Student: How can a small helical binder grip a site where greasy side chains sit among charges and exposed loop backbone? The target is a PemK-like, MazF-like toxin of a type II toxin-antitoxin system from Bacteroidia.

Target sequence: MYTPGNILYFTPFYFPDGGKVKNKYFIVLATSPENTLIATLPTSKDHIPAQIEKSHGCIDLPDINFNCYYFEAQKPITDEGRGFPLETYIYGPQVALFDKCKFKNLYSVQEIDYEIVGKLLEPEFVAIINCIKNSRTVKRKIRRALGATFKG

Starting binder, 65 residues: NEAEDARQIEEFKRKSRAIARDPGRPTARRDLRRKLRNILASEDNSPMALRVKAFARELLAELDQ

This is the structural model for those sequences.
């Protein structure tokens, strides 16, 4: 279930270690050596500069060090026709490395701890990858890993 | 937020029992066993945690039959 293009929705009820976790979307972009995921927790918070007209897709403004991928609310983006219920944003700096084994242990039971929302349609996934891997706002290690994985 | 906790506990119990009693889902049942054992091994002994542990003991006994 941690495969490139999958969208997960984490719905943890209870963590025995006392951690507080809220429901969150999780988008898998790539797998990396040593059980590492390149992924992001997209947000509904709009930080796009006010003068920029929003259009679904990549908004990349290198001159002001800004990058995001913008999803229109309820636009179908998965192979089963699902979208995000709200306007949703991936900001380049928020793409990160995650420990796959730790996430498997924290979110261990499907339909209790997580739901598979669906797999991104190929054109959407390619657009997201290109938006992120080509931005200087994304951490250098992540850009290199995505560049190596998705050449072109 | 005692009413919301109660709803979440009952939803957790419902989902867990549905998985435990579905013989067609051996992977989900294995993952559920691991989760329930981790809950029981926790040092959290808050009133909510004790309620969840009591359920985990009950359901593990059912799963191990």
């Amino acid at each position: 279930m941690y495969t490139p293009g999958n969208i997960l929705y984490f719905t943890p009820f209870y963590f025995p270690d006392g951690g507080k976790v809220k429901n969150k979307y999780f988008i898998v972009l790539a797998t990396s050596p040593e059980n590492t995921l390149i992924a992001t927790l997209p947000t509904s918070k709009d930080h796009i500069p006010a003068q920029i007209e929003k259009s679904h897709g990549c908004i990349d403004l290198p001159d002001i060090n800004f990058n995001c991928y913008y999803f229109e609310a309820q636009k179908p983006i998965t192979d089963e026709g699902r979208g995000f219920p709200l306007e949703t944003y991936i900001y380049g700096p928020q793409v990160a490395l995650f420990d796959k084994c730790k996430f498997k242990n924290l979110y261990s039971v499907q339909e209790i701890d997580y739901e598979i929302v669906g797999k991104l349609l190929e054109p959407e996934f390619v657009a997201i990858i290109n938006c992120i891997k080509n931005s200087r706002t994304v951490k250098r290690k992540i850009r290199r890993a995505l560049g190596a994985t998705f050449k072109g | 937020n005692e009413a919301e906790d109660a709803r979440q506990i009952e939803e957790f119990k419902r989902k867990s029992r549905a998985i435990a009693r579905d013989p067609g889902r051996p992977t989900a049942r294995r993952d559920l066993r691991r989760k329930l054992r981790n809950i029981l091994a926790s040092e959290d002994n808050s009133p909510m945690a004790l309620r969840v542990k009591a359920f985990a003991r009950e359901l593990l006994a059912e799963l191990d039959q």

Tutor: It must cover the greasy parts while giving partners to the polar groups it buries. All structures and outcomes here are computed predictions, and real binding may differ. Initially, the binder's first helix rests on the target's Phe13 and Ile112, while binder Arg25 and Lys35 form salt bridges with target Glu111 and Asp113 respectively.

Student: For the opening round, would F12W with D31S bind better or worse than the incumbent, our starting design?

Tutor: Far worse, by prediction. Binder Phe12 lies against target Phe13 and Ile112, and binder Asp31 grazes target Ser108 and Val109. The variant has no reliable placement, so neither edit can be singled out.

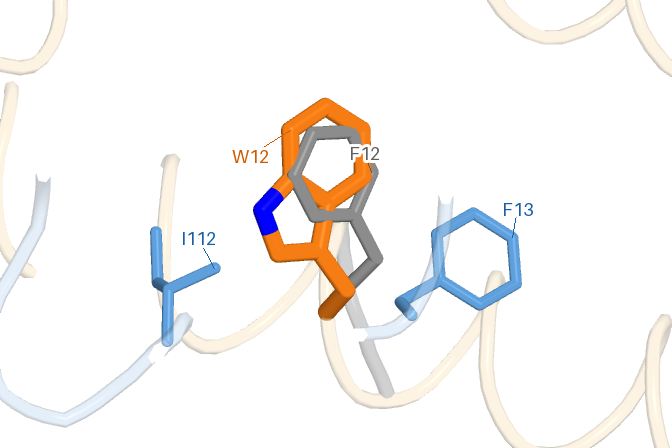
F12W overlaid on the earlier pose near target Phe13 and Ile112, with the old side chain gray, the new one orange and target residues blue. Throughout, dashed lines are the polar contacts of just the one model drawn; the description keeps to bonds found in a majority of the models.

Student: Following F12H and S42T, how does the binder compare?

Tutor: It is predicted to bind far worse, with no convincing pose. Histidine may be too polar to replace phenylalanine against target Phe13 and Ile112, but threonine also alters the binder loop touching target Pro16.

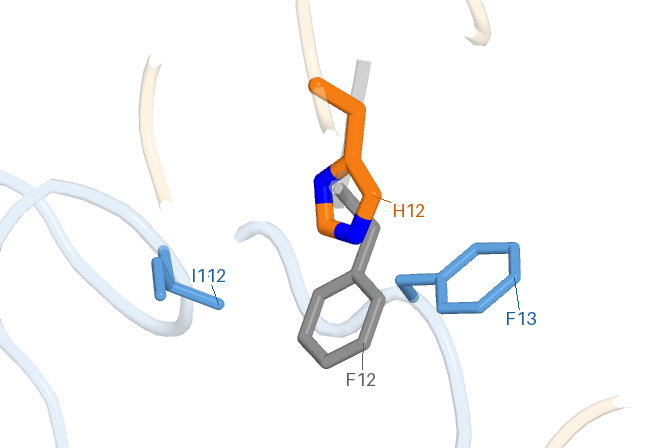
F12H overlaid on the earlier pose near target Phe13 and Ile112.

Student: After R25L and N38M, how well does it bind?

Tutor: Probably less well, and its predicted placement is uncertain. Leucine cannot keep binder Arg25's salt bridge to target Glu111, a plausible cost, while binder Asn38 has no stable contact to lose.

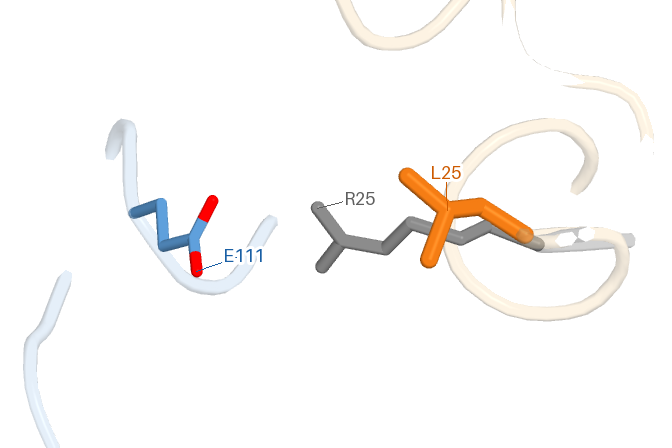
R25L overlaid on the earlier pose near target Glu111.

Student: What is your verdict on Q8Y with A28K?

Tutor: A predicted help, making this the incumbent. Binder position 8 leaves target Phe13, and its new ring packs on target Pro12 and Val21. In the second helix, binder Lys28 reaches target Val109, where alanine made no lasting contact. The pose shifts: binder Phe12 and Val52 also leave target Phe13, and binder Lys15 gains hydrogen bonds to target Thr11 and the Ile112 backbone. The edits share the credit.

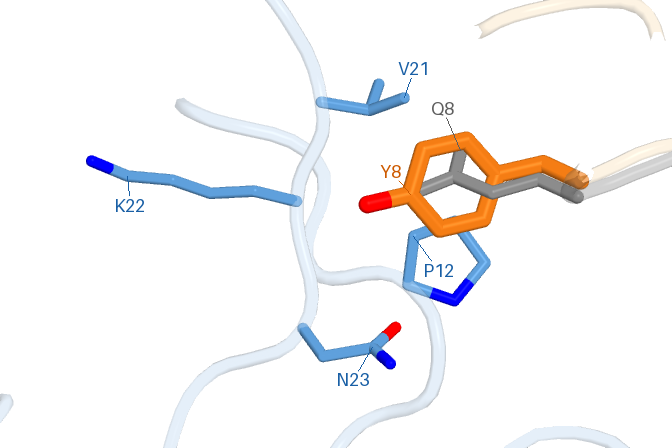
Q8Y near target Pro12, Val21, Lys22 and Asn23, with the old binder overlaid on the new pose.

Student: Do K28L and D31M disrupt association?

Tutor: Yes, predicted association weakens. Binder Leu28 only brushes target Val109, Gln110 and Glu111, and binder Met31 remains peripheral. Binder Lys35 also loses its packing on target Asp113. Extra grease apparently gains little along this partly polar loop.

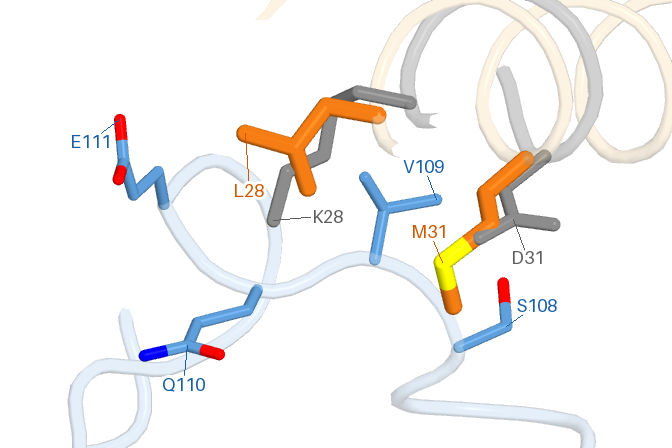
K28L and D31M near target Ser108, Val109, Gln110 and Glu111.

Student: Might K15P with R25K bind more poorly?

Tutor: Yes, poorer binding is expected, in a different pose. Binder position 15 loses its hydrogen bonds and its packing on target Ile112; proline has no donor and tends to distort helices. Binder Lys25, though still positive, loses the bridge to target Glu111.

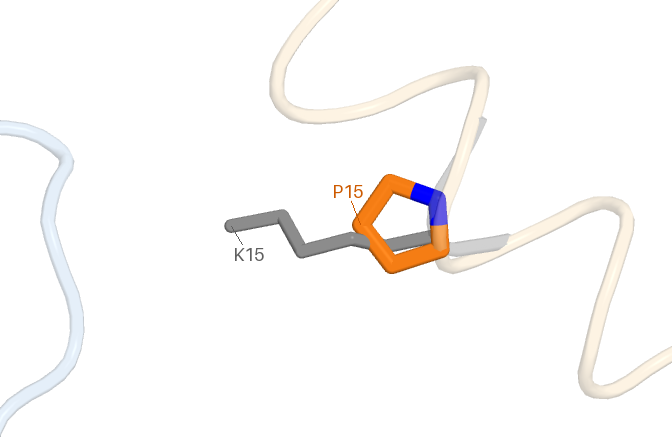
K15P with the old binder overlaid on the new pose, and no target residue near enough to draw.

Student: Would K28A with L59K bind better or worse?

Tutor: Far worse, the prediction says. Binder Ala28 no longer reaches target Val109, and binder Lys15 loses its bond to the target's Ile112 backbone. Binder position 59 has no stable target contact either way, though a charge there could unsettle the helical bundle.

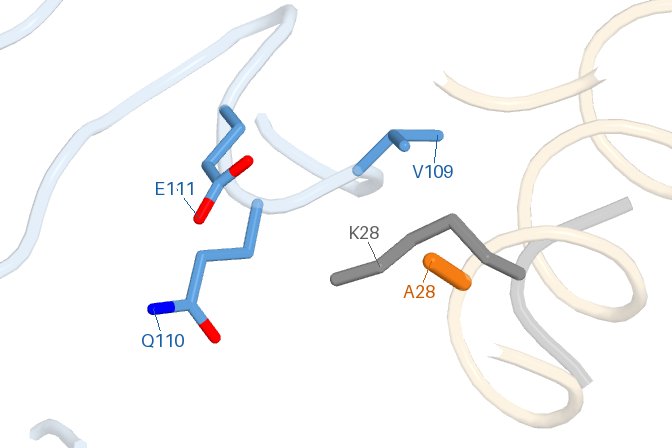
K28A near target Val109, Gln110 and Glu111.

Student: Following R30A and D31E, how does it compare?

Tutor: It is predicted to bind better and becomes the incumbent. Binder position 30 stays off the target, and binder Glu31 only skims target Ser108 and Val109, much as aspartate skims Val109. Their own contacts explain little, but nearby binder Lys28 gains a hydrogen bond to the target's Gln110 backbone.

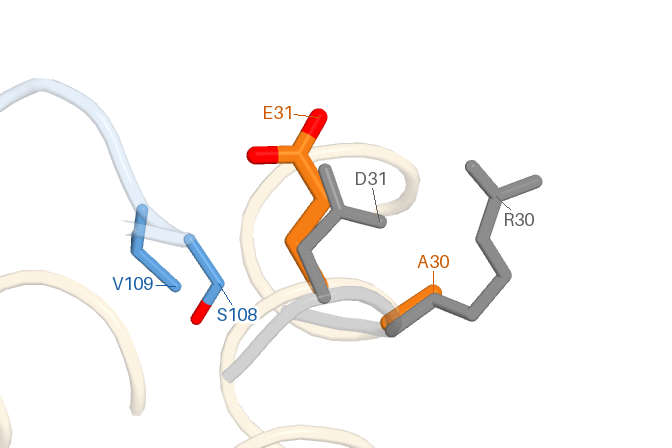
D31E and R30A, with target Ser108 and Val109.

Student: After Y8M and E31L, how well does it bind?

Tutor: Probably far less well. Binder Met8 still packs on target Pro12 and Val21, and binder Leu31 stays marginal. However, binder Lys15 and Lys28 lose their bonds to the target backbone at Ile112 and Gln110. Lys28 gains a salt bridge to target Glu111, which seems poor compensation.

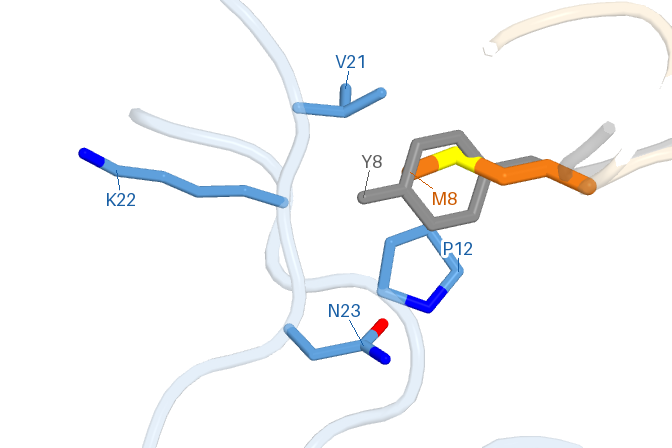
Y8M near target Pro12, Val21, Lys22 and Asn23.

Student: Are E4R and K28R a help or a hindrance?

Tutor: A predicted hindrance. Binder position 4 merely trades a glancing touch on target Lys20 for one on Val21. Binder Arg28 packs on target Val109 and Gln110 and hydrogen-bonds to Gln110, but lysine's backbone bond is gone. The kind of bond may matter more than keeping the charge.

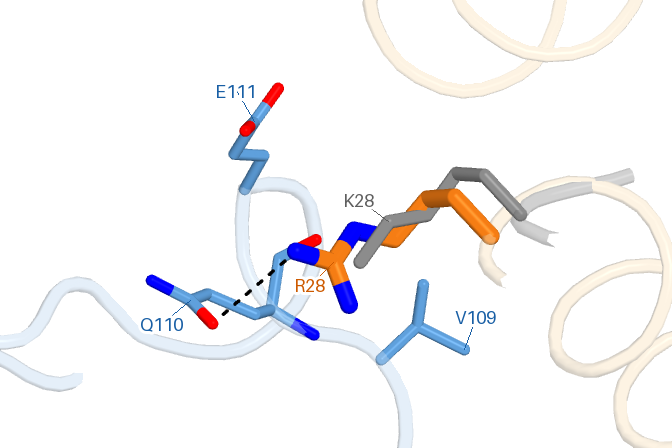
K28R near target Val109, Gln110 and Glu111.

Student: Do I19K and K28A disrupt association?

Tutor: Yes, severely in the prediction, which finds no dependable pose. Binder Ile19's hydrophobic contact with target Ile112 gives way to a charged residue, and binder Ala28 cannot bond to the target's Gln110 backbone. Either could be costly.

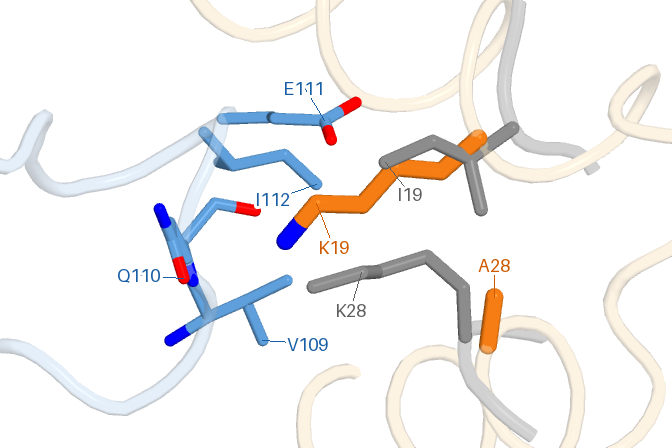
I19K and K28A overlaid on the earlier pose near target Val109, Gln110, Glu111 and Ile112.

Student: Might K15D with K28R bind more poorly?

Tutor: Yes, far poorer binding is expected, without a settled pose. Binder Lys15 donates hydrogen bonds to target Thr11 and the Ile112 backbone. Aspartate is shorter, cannot donate them, and may be repelled by target Glu111. Arginine at binder position 28 could add to the damage.

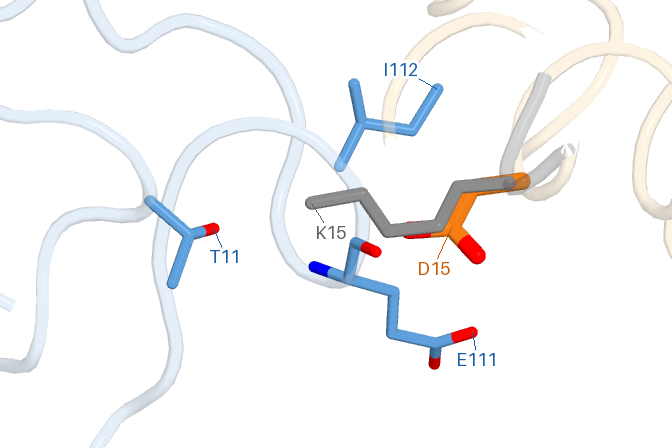
K15D overlaid on the earlier pose near target Thr11, Glu111 and Ile112.

Student: Would E31Q with K35E bind better or worse?

Tutor: Far worse, by prediction, with no trustworthy placement. Binder Lys35 packs on target Val109 and pairs with Asp113, so glutamate would turn attraction into repulsion. That seems a likelier cause than neutralizing peripheral binder Glu31.

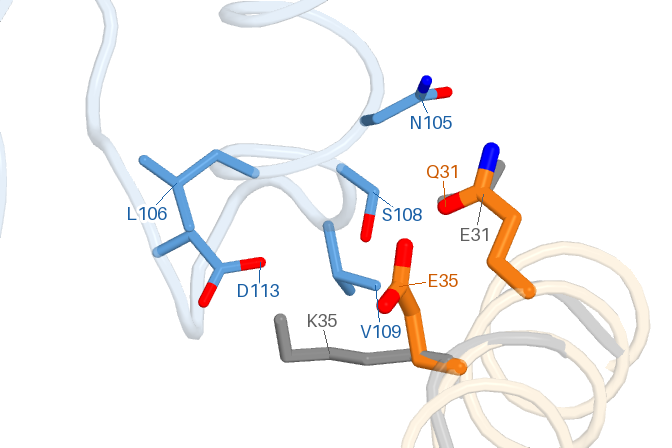
K35E and E31Q overlaid on the earlier pose near target Asn105, Leu106, Ser108, Val109 and Asp113.

Student: Following F12W and K15R, how does it compare?

Tutor: It is predicted to bind better and takes over as incumbent. Binder Trp12 keeps phenylalanine's contact with target Ile112, adds Pro12, and hydrogen-bonds to Asp113, which phenylalanine's ring cannot do. Binder Arg15, with several donors, keeps lysine's hydrogen bonds and adds one to the target's Thr11 backbone. Binder Tyr8 trades target Pro12 for Asn23, while binder Asp5 and Glu31 settle onto target Val21 and Val109. F12W also features in the opening round's setback, so its value may depend on the pose and accompanying edits.

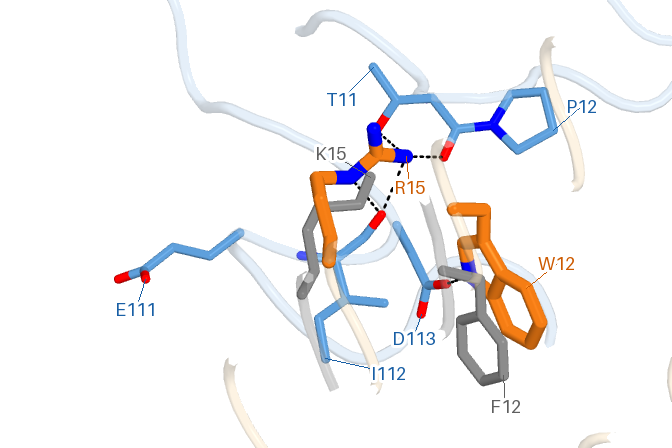
K15R and F12W near target Thr11, Pro12, Glu111, Ile112 and Asp113.

Student: After W12F and K28Q, how well does it bind?

Tutor: Probably far less well; no clear pose is predicted. Binder position 12 gives up its donor to target Asp113, and position 28 loses the charged amine that bonds to the target's Gln110 backbone. Earlier incumbents tolerate phenylalanine, which casts suspicion on glutamine without isolating it.

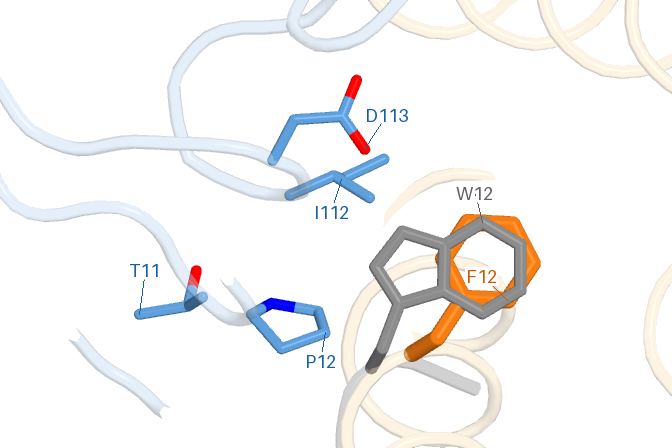
W12F overlaid on the earlier pose near target Thr11, Pro12, Ile112 and Asp113.

Student: What is your verdict on E11R with R15Y?

Tutor: A large predicted hindrance, leaving the pose unresolved. Tyrosine's single hydroxyl is unlikely to replace binder Arg15's bonds to target Thr11 and Ile112. Binder Glu11 only brushes target Asn23, though reversing its charge may contribute.

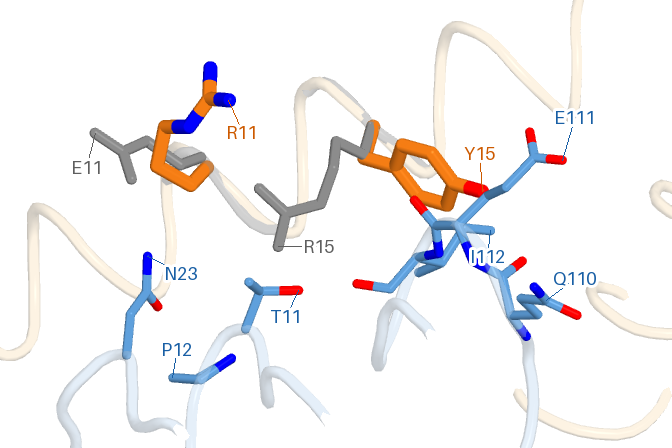
R15Y and E11R overlaid on the earlier pose near target Thr11, Pro12, Asn23, Gln110, Glu111 and Ile112.

Student: Do Y8F and I19V disrupt association?

Tutor: No, predicted association is about the same, and the incumbent stays. Binder Phe8 covers target Val21, Lys22 and Asn23 as tyrosine does, and binder Val19 still meets target Ile112. The hydroxyl and the extra carbon appear dispensable.

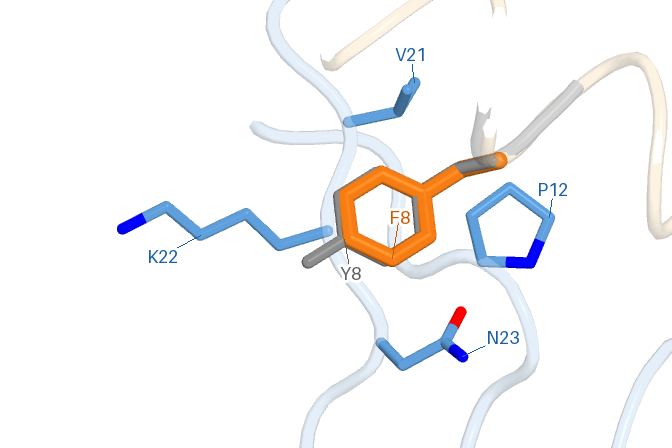
Y8F near target Pro12, Val21, Lys22 and Asn23.

Student: Which design comes out best overall?

Tutor: The one carrying Q8Y, F12W, K15R, A28K, R30A and D31E. It is predicted to bind far better than the start, with a confidently modelled interface.

Final binder: NEAEDARYIEEWKRRSRAIARDPGRPTKRAELRRKLRNILASEDNSPMALRVKAFARELLAELDQ

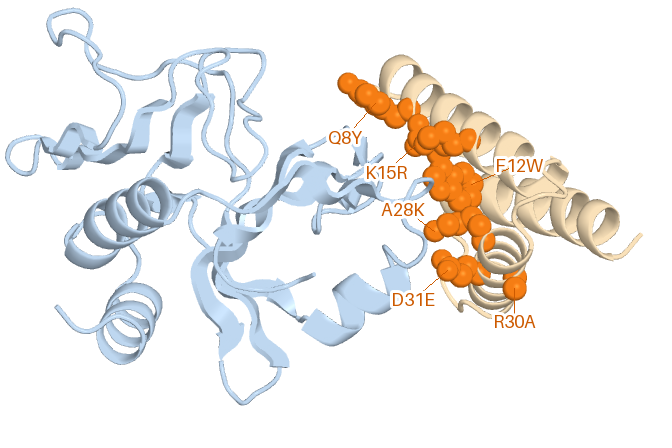
The whole final complex, with the target pale blue, the binder pale orange and side chains that differ from the start as orange spheres.

Student: So what does this target want from a binder?

Tutor: The predictions favor hydrophobic cover flanked by well-placed hydrogen-bond donors, though paired edits leave individual contributions uncertain. For cover, they favor an aromatic ring at binder position 8 over target Val21 to Asn23, isoleucine or valine at 19 against target Ile112, and, in this pose, tryptophan at 12 touching target Pro12, Ile112 and Asp113.

For polar contacts, they favor binder Arg15 bonding to target Thr11 and the Ile112 backbone, binder Lys28 bonding to the target's Gln110 backbone, and binder Arg25 and Lys35 pairing with target Glu111 and Asp113. In the binder, they argue against acids at 15 or 35, proline or tyrosine at 15, charge at 19, greasy residues at 31, and replacing Arg25 or Lys28, even with another positive residue.